The target is a bacterial protein annotated as containing a zinc ribbon domain of the regulatory protein FmdB, with the sequence: MTTPYHLSYACTECRKSFKRHVNLMEEIPKELSCPDCGKPAINLGRHFKPPKKSDKKQWEKIKFLIDNGFRFQKIRTGSGHHETIPYPETLEEAKEFVEKNKQYAKS

The starting design is a helical minibinder of 75 residues: SKELDDYLDVFVREARKARTVKEIEKVGRLFIQFVEMEWGYEESKRAYRRFMRRVRNHGRLIHRAYRRLKRLANQ

In silico complex, binder last:
């Protein structure tokens, strides 16, 4: 019996996210069409919680991270450690985060 | 983690339904992608080794059966 698995897809154009059930036994889409505008919505994982639509600064941070290869994937320190590096709280912190963590960026 | 262990069990069970080694490898690739998404790259490397250990005997059985069929077809 497979447990239902839902992923959050975020549309930075509309500043919203939606959840979609995915079949883990198939390729998981990196993006889906936004149901409101039709533009790409990006897979940000199971635990992503969208900021309020009115919080443009947070959405700008999210877009910056996505554009630089960070889709809230977990980043671990050192070899074998399970401790994760937290994602930045502000856009300014995100700029430093991207430079410091370039080796973990996704295409 | 307990959650990762549970998903490993799920993917191993799916891989054991496979009829070809390539299907086992596909299930393994999907597992790696899932683990990397949820727990990161380093964890995905460790998880892959655990997966392969769990499906190794099944892959050997499939490979042996394939070679047997190939021999019969050449008769």
């Amino acid at each position: 019996m497979t447990t239902p698995y839902h992923l959050s897809y975020a549309c930075t154009e509309c500043r919203k996210s939606f959840k979609r059930h995915v079949n883990l036994m198939e390729e998981i889409p990196k993006e889906l069409s936004c149901p409101d505008c039709g533009k790409p919505a990006i897979n940000l994982g199971r635990h992503f919680k969208p900021p309020k639509k009115s919080d443009k600064k947070q959405w700008e941070k999210i877009k910056f991270l996505i554009d630089n290869g960070f889709r809230f994937q977990k980043i671990r320190t050192g070899s074998g450690h399970h401790e994760t590096i937290p994602y930045p709280e502000t856009l300014e912190e995100a700029k430093e985060f991207v430079e410091k963590n370039k080796q973990y960026a996704k295409s | 983690s307990k959650e990762l262990d549970d998903y490993l069990d799920v993917f191993v069970r799916e891989a054991r339904k496979a009829r070809t080694v390539k299907e086992i490898e596909k299930v393994g690739r999907l597992f790696i992608q899932f683990v990397e998404m949820e727990w990161g790259y380093e964890e995905s490397k460790r998880a892959y080794r655990r997966f392969m250990r769990r499906v190794r005997n099944h892959g050997r059985l499939i490979h042996r059966a394939y070679r047997r069929l190939k021999r019969l077809a050449n008769q």

The site consists mostly of loops. Target Tyr5, Leu7, Leu24 and Met25 offer a hydrophobic surface, covered by Tyr7, Phe11 and Glu14 from the binder's first helix and Leu30, Phe34 and Met37 from its second. The rest of the site is largely basic. Binder Glu3 and Glu38 form salt bridges with target Arg46, binder Glu36 pairs with target Lys106, and the backbone at the end of the second helix hydrogen bonds to target Lys74 and Arg76. All structures here are computed, and the effect of each mutation is inferred from a model's assessment of the interface rather than measured.

With Tyr7Lys/Val10Trp installed, the design is predicted to be a better binder than the starting sequence. In the first helix, Lys7 keeps the contact that tyrosine made with target Leu24. Val10 only grazes target Met25, whereas Trp10 lies against both Leu24 and Met25. Binder Gln33 also gains hydrogen bonds to the backbone of target Glu26 and Ile28, although the salt bridge to target Lys106 is lost. Fuller coverage of the hydrophobic loop by the indole is a plausible cause, but the mutations are not separated. Both are carried forward in the baseline, the best design so far, from which each new mutant is made.

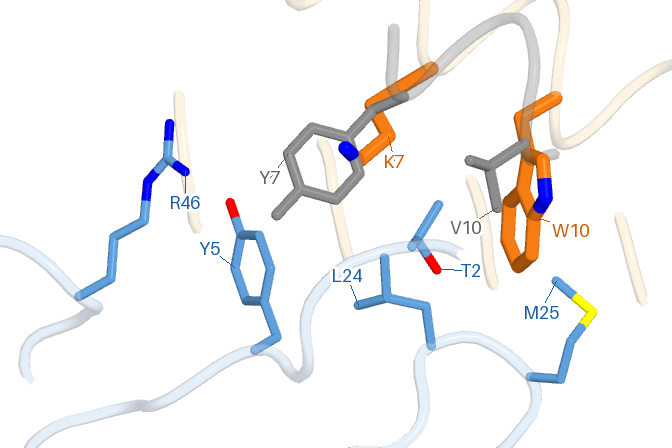
Tyr7Lys/Val10Trp, with old side chains in gray, new ones in orange, and target residues, including Tyr5, Leu24 and Met25, in blue. Throughout, dashed lines are the polar contacts of just the one model drawn; the text follows the consensus of the predictions, so the two can differ.

When the binder is modified by Glu38Gly, its predicted affinity falls sharply. In the baseline, Glu38 of the second helix forms a salt bridge with target Arg46 and a hydrogen bond with target Tyr5. The mutant cannot be placed reliably on the target. Glycine removes the carboxylate behind these interactions and may also loosen the end of the helix.

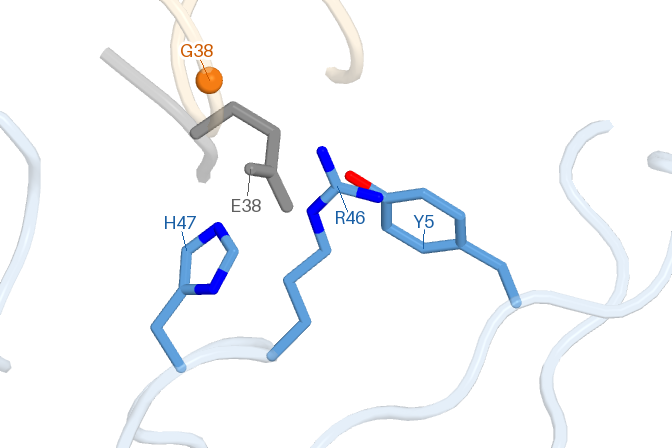
Glu38Gly, shown with target Tyr5, Arg46 and His47.

As for Leu30Asp/Gln33Ile/Phe34Val, this mutant is modelled to bind far more loosely. Along the second helix, Leu30 normally rests on target Met25, Glu26 and Glu27, Gln33 bonds to the backbone of that loop, and Phe34 meets target Tyr5 and Leu24. No dependable binding mode emerges for the mutant. Aspartate brings negative charge toward an acidic stretch, isoleucine has no polar group for hydrogen bonding, and valine fills less space than phenylalanine, so any of the three could be responsible.

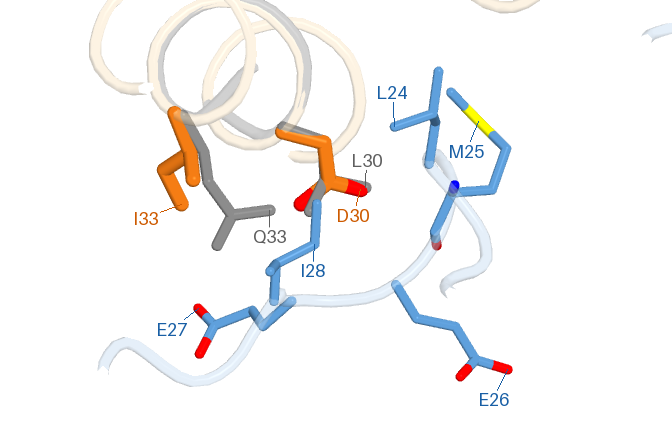
Leu30Asp and Gln33Ile laid onto the baseline pose, with target Leu24 through Ile28.

One would expect the Met37Glu mutant to bind more weakly than the baseline. Met37, in the second helix, nestles among target Tyr5, Leu7 and Ile28. With glutamate there, the binder adopts a different pose, in which the new residue hydrogen bonds with target Lys74 and Arg76. The cost of burying a charge among hydrophobic side chains probably drives the rearrangement.

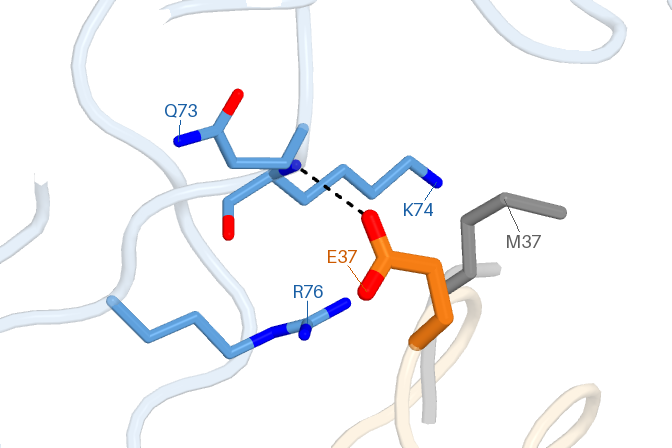
Met37Glu, with the old binder laid onto the new pose beside target Gln73, Lys74 and Arg76.

The computed effect of Glu3Pro on binding is negative. Glu3, near the start of the first helix, pairs with target Arg46, while proline makes no lasting contact. Binder Gln33 also loses its hydrogen bond to target Glu26 and its packing against target Glu27. The missing charge pair is the simplest explanation, though proline may alter the local backbone too.

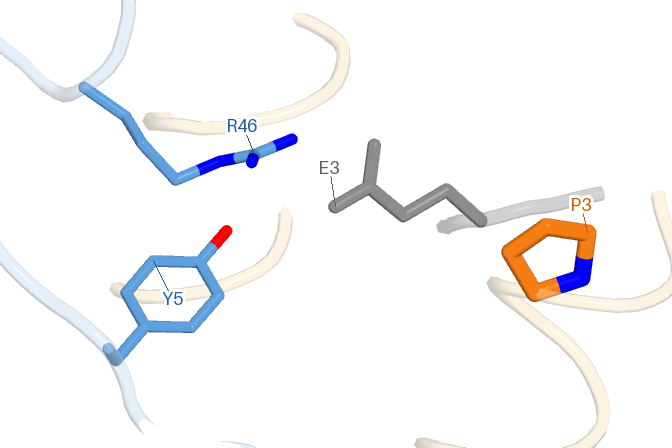
Glu3Pro, shown with target Tyr5 and Arg46.

With Glu14Tyr/Trp39Val in place, the design is predicted to be a much poorer binder. In the baseline, Glu14 lies against target Met25 and Trp39 against target Lys74; the mutant has no well-defined position on the target. A small, β-branched valine may be a poor substitute for an aromatic ring at the end of the second helix, but a contribution from Tyr14 cannot be excluded.

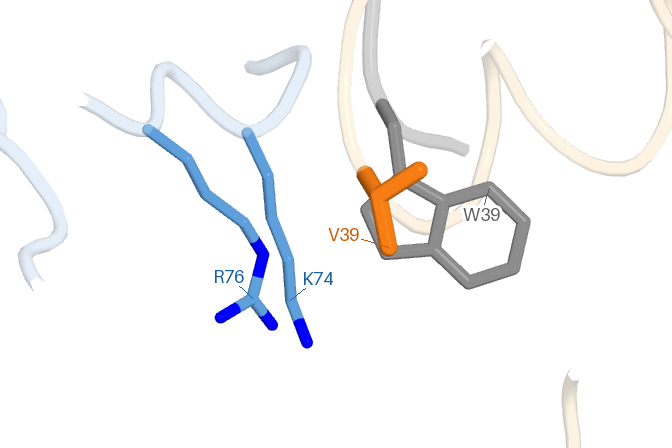
Trp39Val, shown with target Lys74 and Arg76.

The binder is next modified through Gln33Lys/Trp39Ile, and its computed affinity drops steeply. The amide of Gln33 bonds to the backbone of target Glu26 and Ile28, and Trp39 covers target Lys74, but the mutant complex is too uncertain for new contacts to be assigned. Unlike an amide, a charged lysine side chain cannot accept hydrogen bonds, and isoleucine again puts a branched aliphatic group at position 39. Either change could account for the loss.

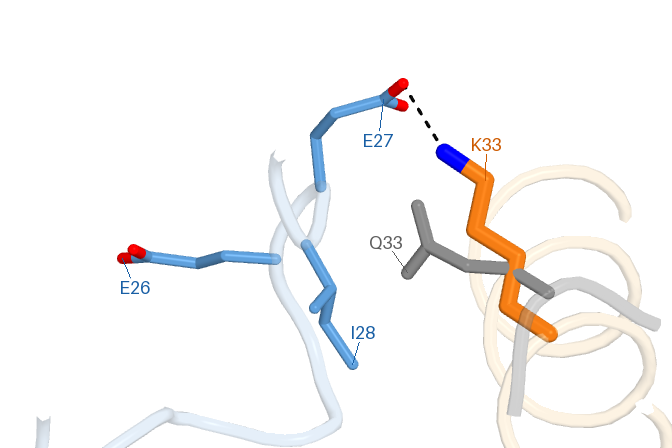
Gln33Lys, shown with target Glu26, Glu27 and Ile28.

In the case of Ser1Tyr/Phe34Ile, predicted binding is much looser. Binder Ser1 only brushes target Arg76, whereas Phe34 sits in the hydrophobic part of the interface, against target Tyr5 and Leu24. No credible arrangement is found for the mutant. Loss of the phenyl ring seems the likelier cause, although this pair alone cannot establish that.

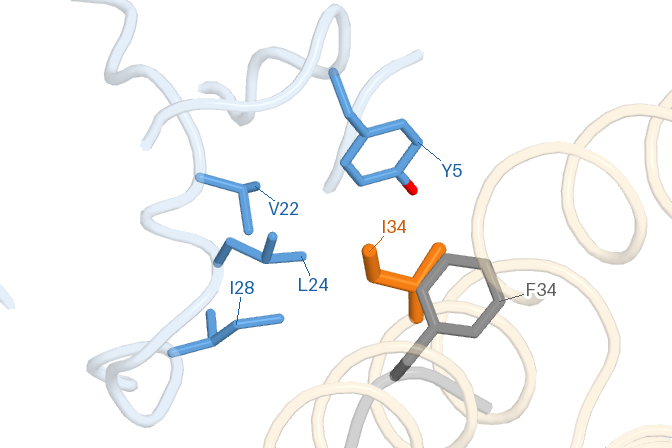
Phe34Ile, shown with target Tyr5, Val22, Leu24 and Ile28.

One would expect the Tyr41Glu mutant to bind far more tightly than the baseline. Tyr41, in the third helix, has no persistent contact with the target, and Glu41 only just reaches target Ser107. Elsewhere, binder Lys7 gains a hydrogen bond to target Tyr5, and binder Glu36 recovers its salt bridge with target Lys106. A carboxylate may suit the basic surroundings, but its slight direct contact hardly explains so large a gain. Tyr41Glu joins the baseline.

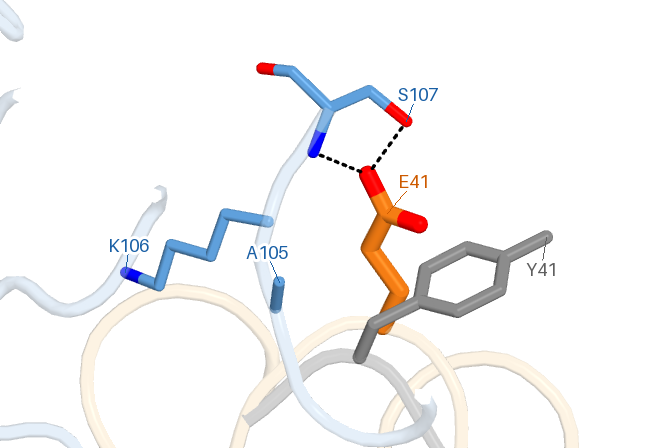
Tyr41Glu, shown with target Ala105, Lys106 and Ser107.

The predicted effect of Phe11Gln on binding is strongly negative. Phe11, in the first helix, spans target Leu24 and Met25, while glutamine retains only Leu24. New contacts elsewhere, including a salt bridge between binder Arg29 and target Glu27, do not compensate. This suggests that the two hydrophobic target side chains need a broad, nonpolar partner.

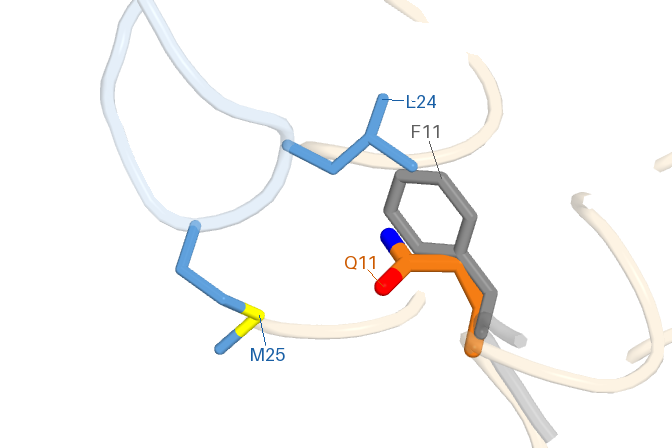
Phe11Gln, shown with target Leu24 and Met25.

With Ser1Tyr installed alone, the design is expected to be an inferior binder. The N-terminal tyrosine lies against target Arg76, which serine scarcely reaches, so the contacts do not explain the decline. This mutant does keep a defined pose, which hints that Phe34Ile contributed to the larger loss in the earlier pair, although the baseline has since changed.

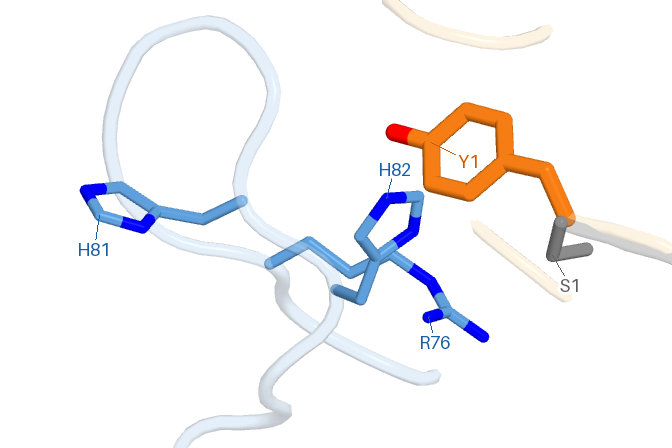
Ser1Tyr, shown with target Arg76, His81 and His82.

When the binder is altered by Trp10Val/Glu41Tyr/His63Arg, its modelled affinity falls a long way. Trp10 contacts target Thr2, Leu24 and Met25, whereas valine merely skims Met25. Tyr41 gives up the light contact with target Ser107, and binder Lys7 parts from target Tyr5. Position 63, in the fourth helix, engages the target in neither form. The two reversions are the probable cause, since each undoes all or part of an earlier favorable change.

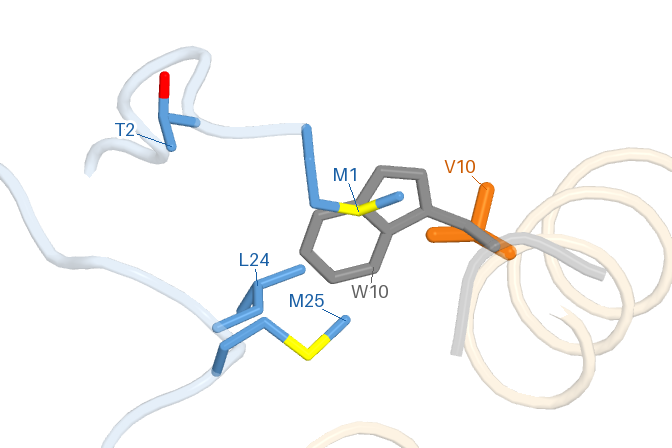
Trp10Val, shown with target Met1, Thr2, Leu24 and Met25.

As for Arg19Lys, the mutant is predicted to bind much like the baseline. Neither side chain makes a stable target contact from this binder loop, and the positive charge is conserved. Binder Leu30 loses its contact with target Glu27 at no apparent cost. The mutation is not retained.

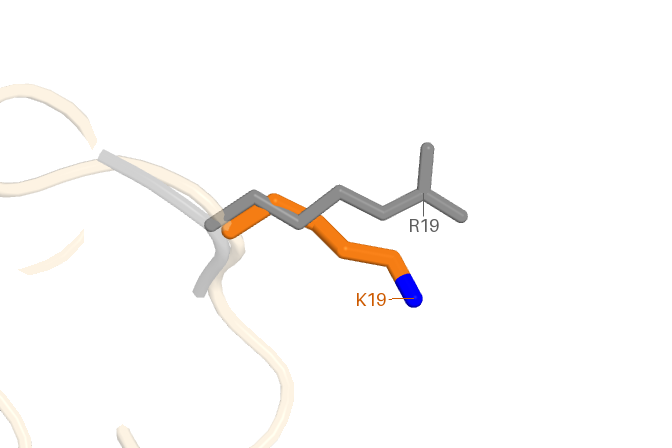
Arg19Lys, with no target residue close enough to be drawn.

One would expect the His63Arg mutant to bind about as tightly as the baseline. Neither residue engages the target, and the baseline keeps its histidine. Binder Lys7 loses its hydrogen bond to target Tyr5, and Trp10 its contact with target Leu24, so these details appear dispensable. The result also supports attributing the loss in Trp10Val/Glu41Tyr/His63Arg to one or both reversions.

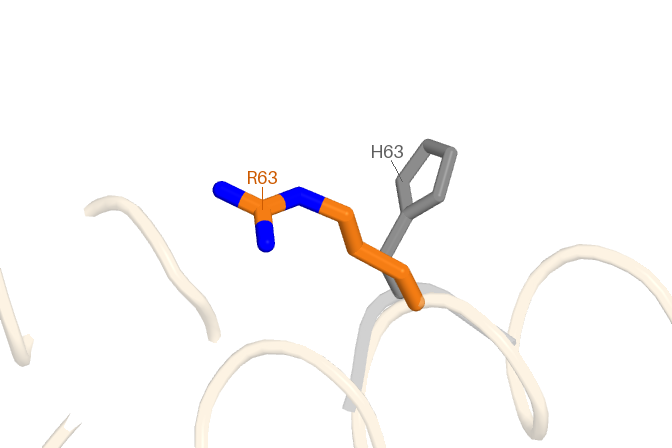
His63Arg, with no target residue near enough to appear.

The modelled effect of Glu42Ile on binding is severely negative. Glu42, in the third helix, has no regular partner on the target. Ile42 makes a backbone hydrogen bond to target Arg76, but the binder shifts, separating its Glu3 from target Arg46 and its Lys7 from target Tyr5. Contacts gained with target Leu24 and Glu27 do not offset this. One possible reading is that negative charge here helps orient the binder toward the basic part of the site, even without a fixed salt bridge.

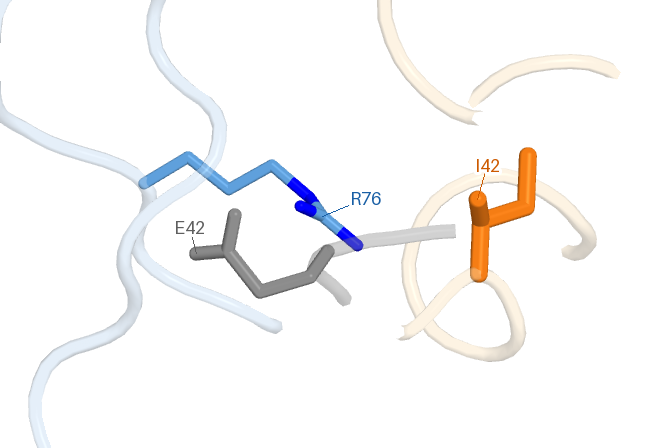
Glu42Ile, with the old binder laid onto the new pose beside target Arg76.

With Glu36Trp installed, the design is predicted to be a roughly equivalent binder. Tryptophan at this second-helix position gives up the salt bridge to target Lys106, but keeps the packing and backbone hydrogen bond there and also reaches target Lys30. Binder Glu38 gains hydrogen bonds to target Tyr5 and His47, while binder Lys7 and Trp10 lose contacts. Gains and losses may cancel, and the salt bridge appears replaceable. The baseline retains Glu36.

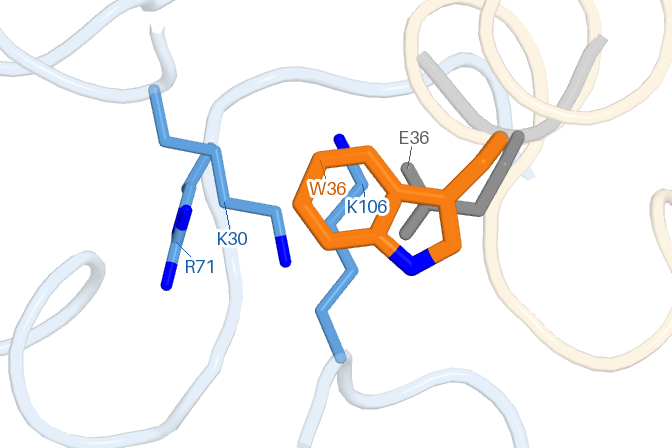
Glu36Trp, shown with target Lys30, Arg71 and Lys106.

Once the binder is modified by Glu3Arg/Glu38Asn/Arg46Leu, its expected affinity falls sharply. In the baseline, Glu3 forms salt bridges with target Arg46 and Lys74, and Glu38 also pairs with target Arg46. The binder's own Arg46, in the third helix, only grazes target His81. The mutant settles into no convincing pose. Removing both carboxylates and adding a positive charge opposite basic residues probably does the harm, consistent with the single mutants at positions 3 and 38.

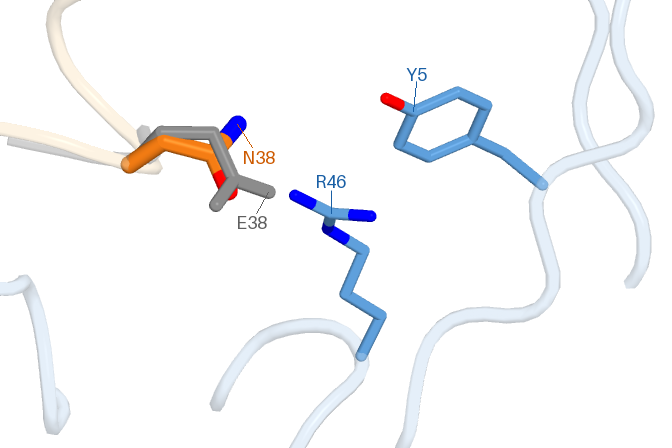
Glu38Asn laid onto the baseline pose, with target Tyr5 and Arg46.

Turning to Trp39Tyr/His58Met/Ile62Gly, the mutant is predicted to bind more tightly. Trp39 lies against target Lys74 and Arg76, while tyrosine keeps only Lys74, and binder Met37 gains a backbone hydrogen bond to target Lys106. Positions 58 and 62, in the third and fourth helices, have no sustained target contact before or after. A smaller aromatic residue is evidently tolerated at position 39, but the contacts do not reveal which mutation brings the gain. All three are kept.

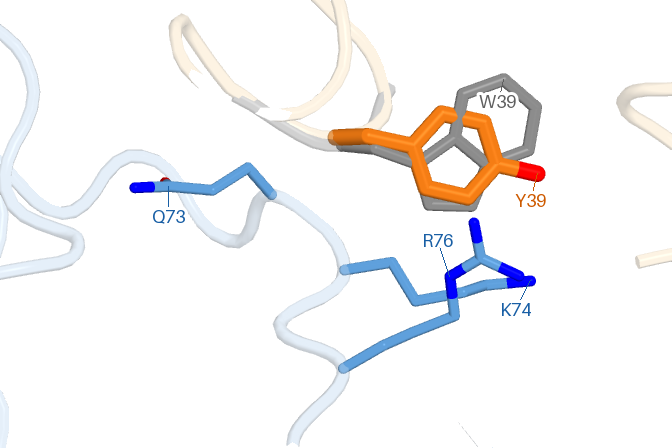
Trp39Tyr, shown with target Gln73, Lys74 and Arg76.

The best design overall thus carries Tyr7Lys/Val10Trp/Trp39Tyr/Tyr41Glu/His58Met/Ile62Gly. Its interface is modelled with confidence, and it is predicted to bind far better than the starting design. Its sequence is: SKELDDKLDWFVREARKARTVKEIEKVGRLFIQFVEMEYGEEESKRAYRRFMRRVRNMGRLGHRAYRRLKRLANQ

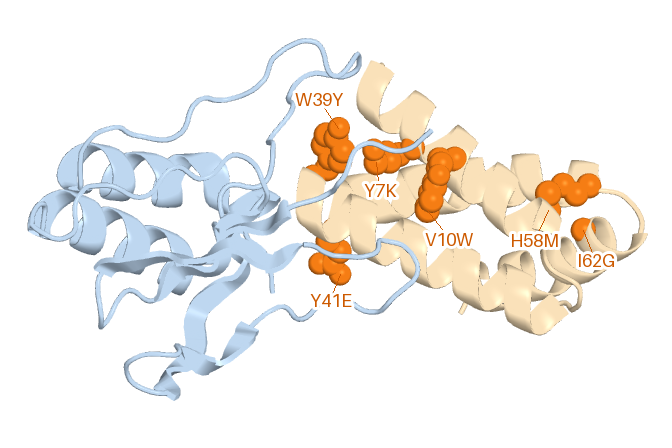
The final complex, with the target in pale blue, the binder in pale orange, and side chains that differ from the start as orange spheres.

Taken together, the predictions favor a binder that covers target Tyr5, Leu7, Leu24, Met25 and Ile28 with large nonpolar side chains. Single mutants support Phe11 and Met37 in this role, while the evidence for Trp10, Leu30 and Phe34 comes from combined mutations. The same caution applies to Gln33, whose amide bonds to the target's loop backbone, and to an aromatic residue at binder position 39, against target Lys74.

Toward the basic part of the site, the predictions favor acidic residues: binder Glu3 and Glu38 opposite target Arg46, and Glu41 and Glu42 at the start of the third helix. In the final model, Glu41 hydrogen bonds to target Ser107 and nearby binder Glu43 pairs with target Arg76. Binder positions 19, 36 and 63 tolerate the substitutions tried. The changes to avoid are polar or charged residues at positions 11 and 37, loss of the favored carboxylates, tyrosine at the N terminus and, less certainly, β-branched residues at positions 34 and 39.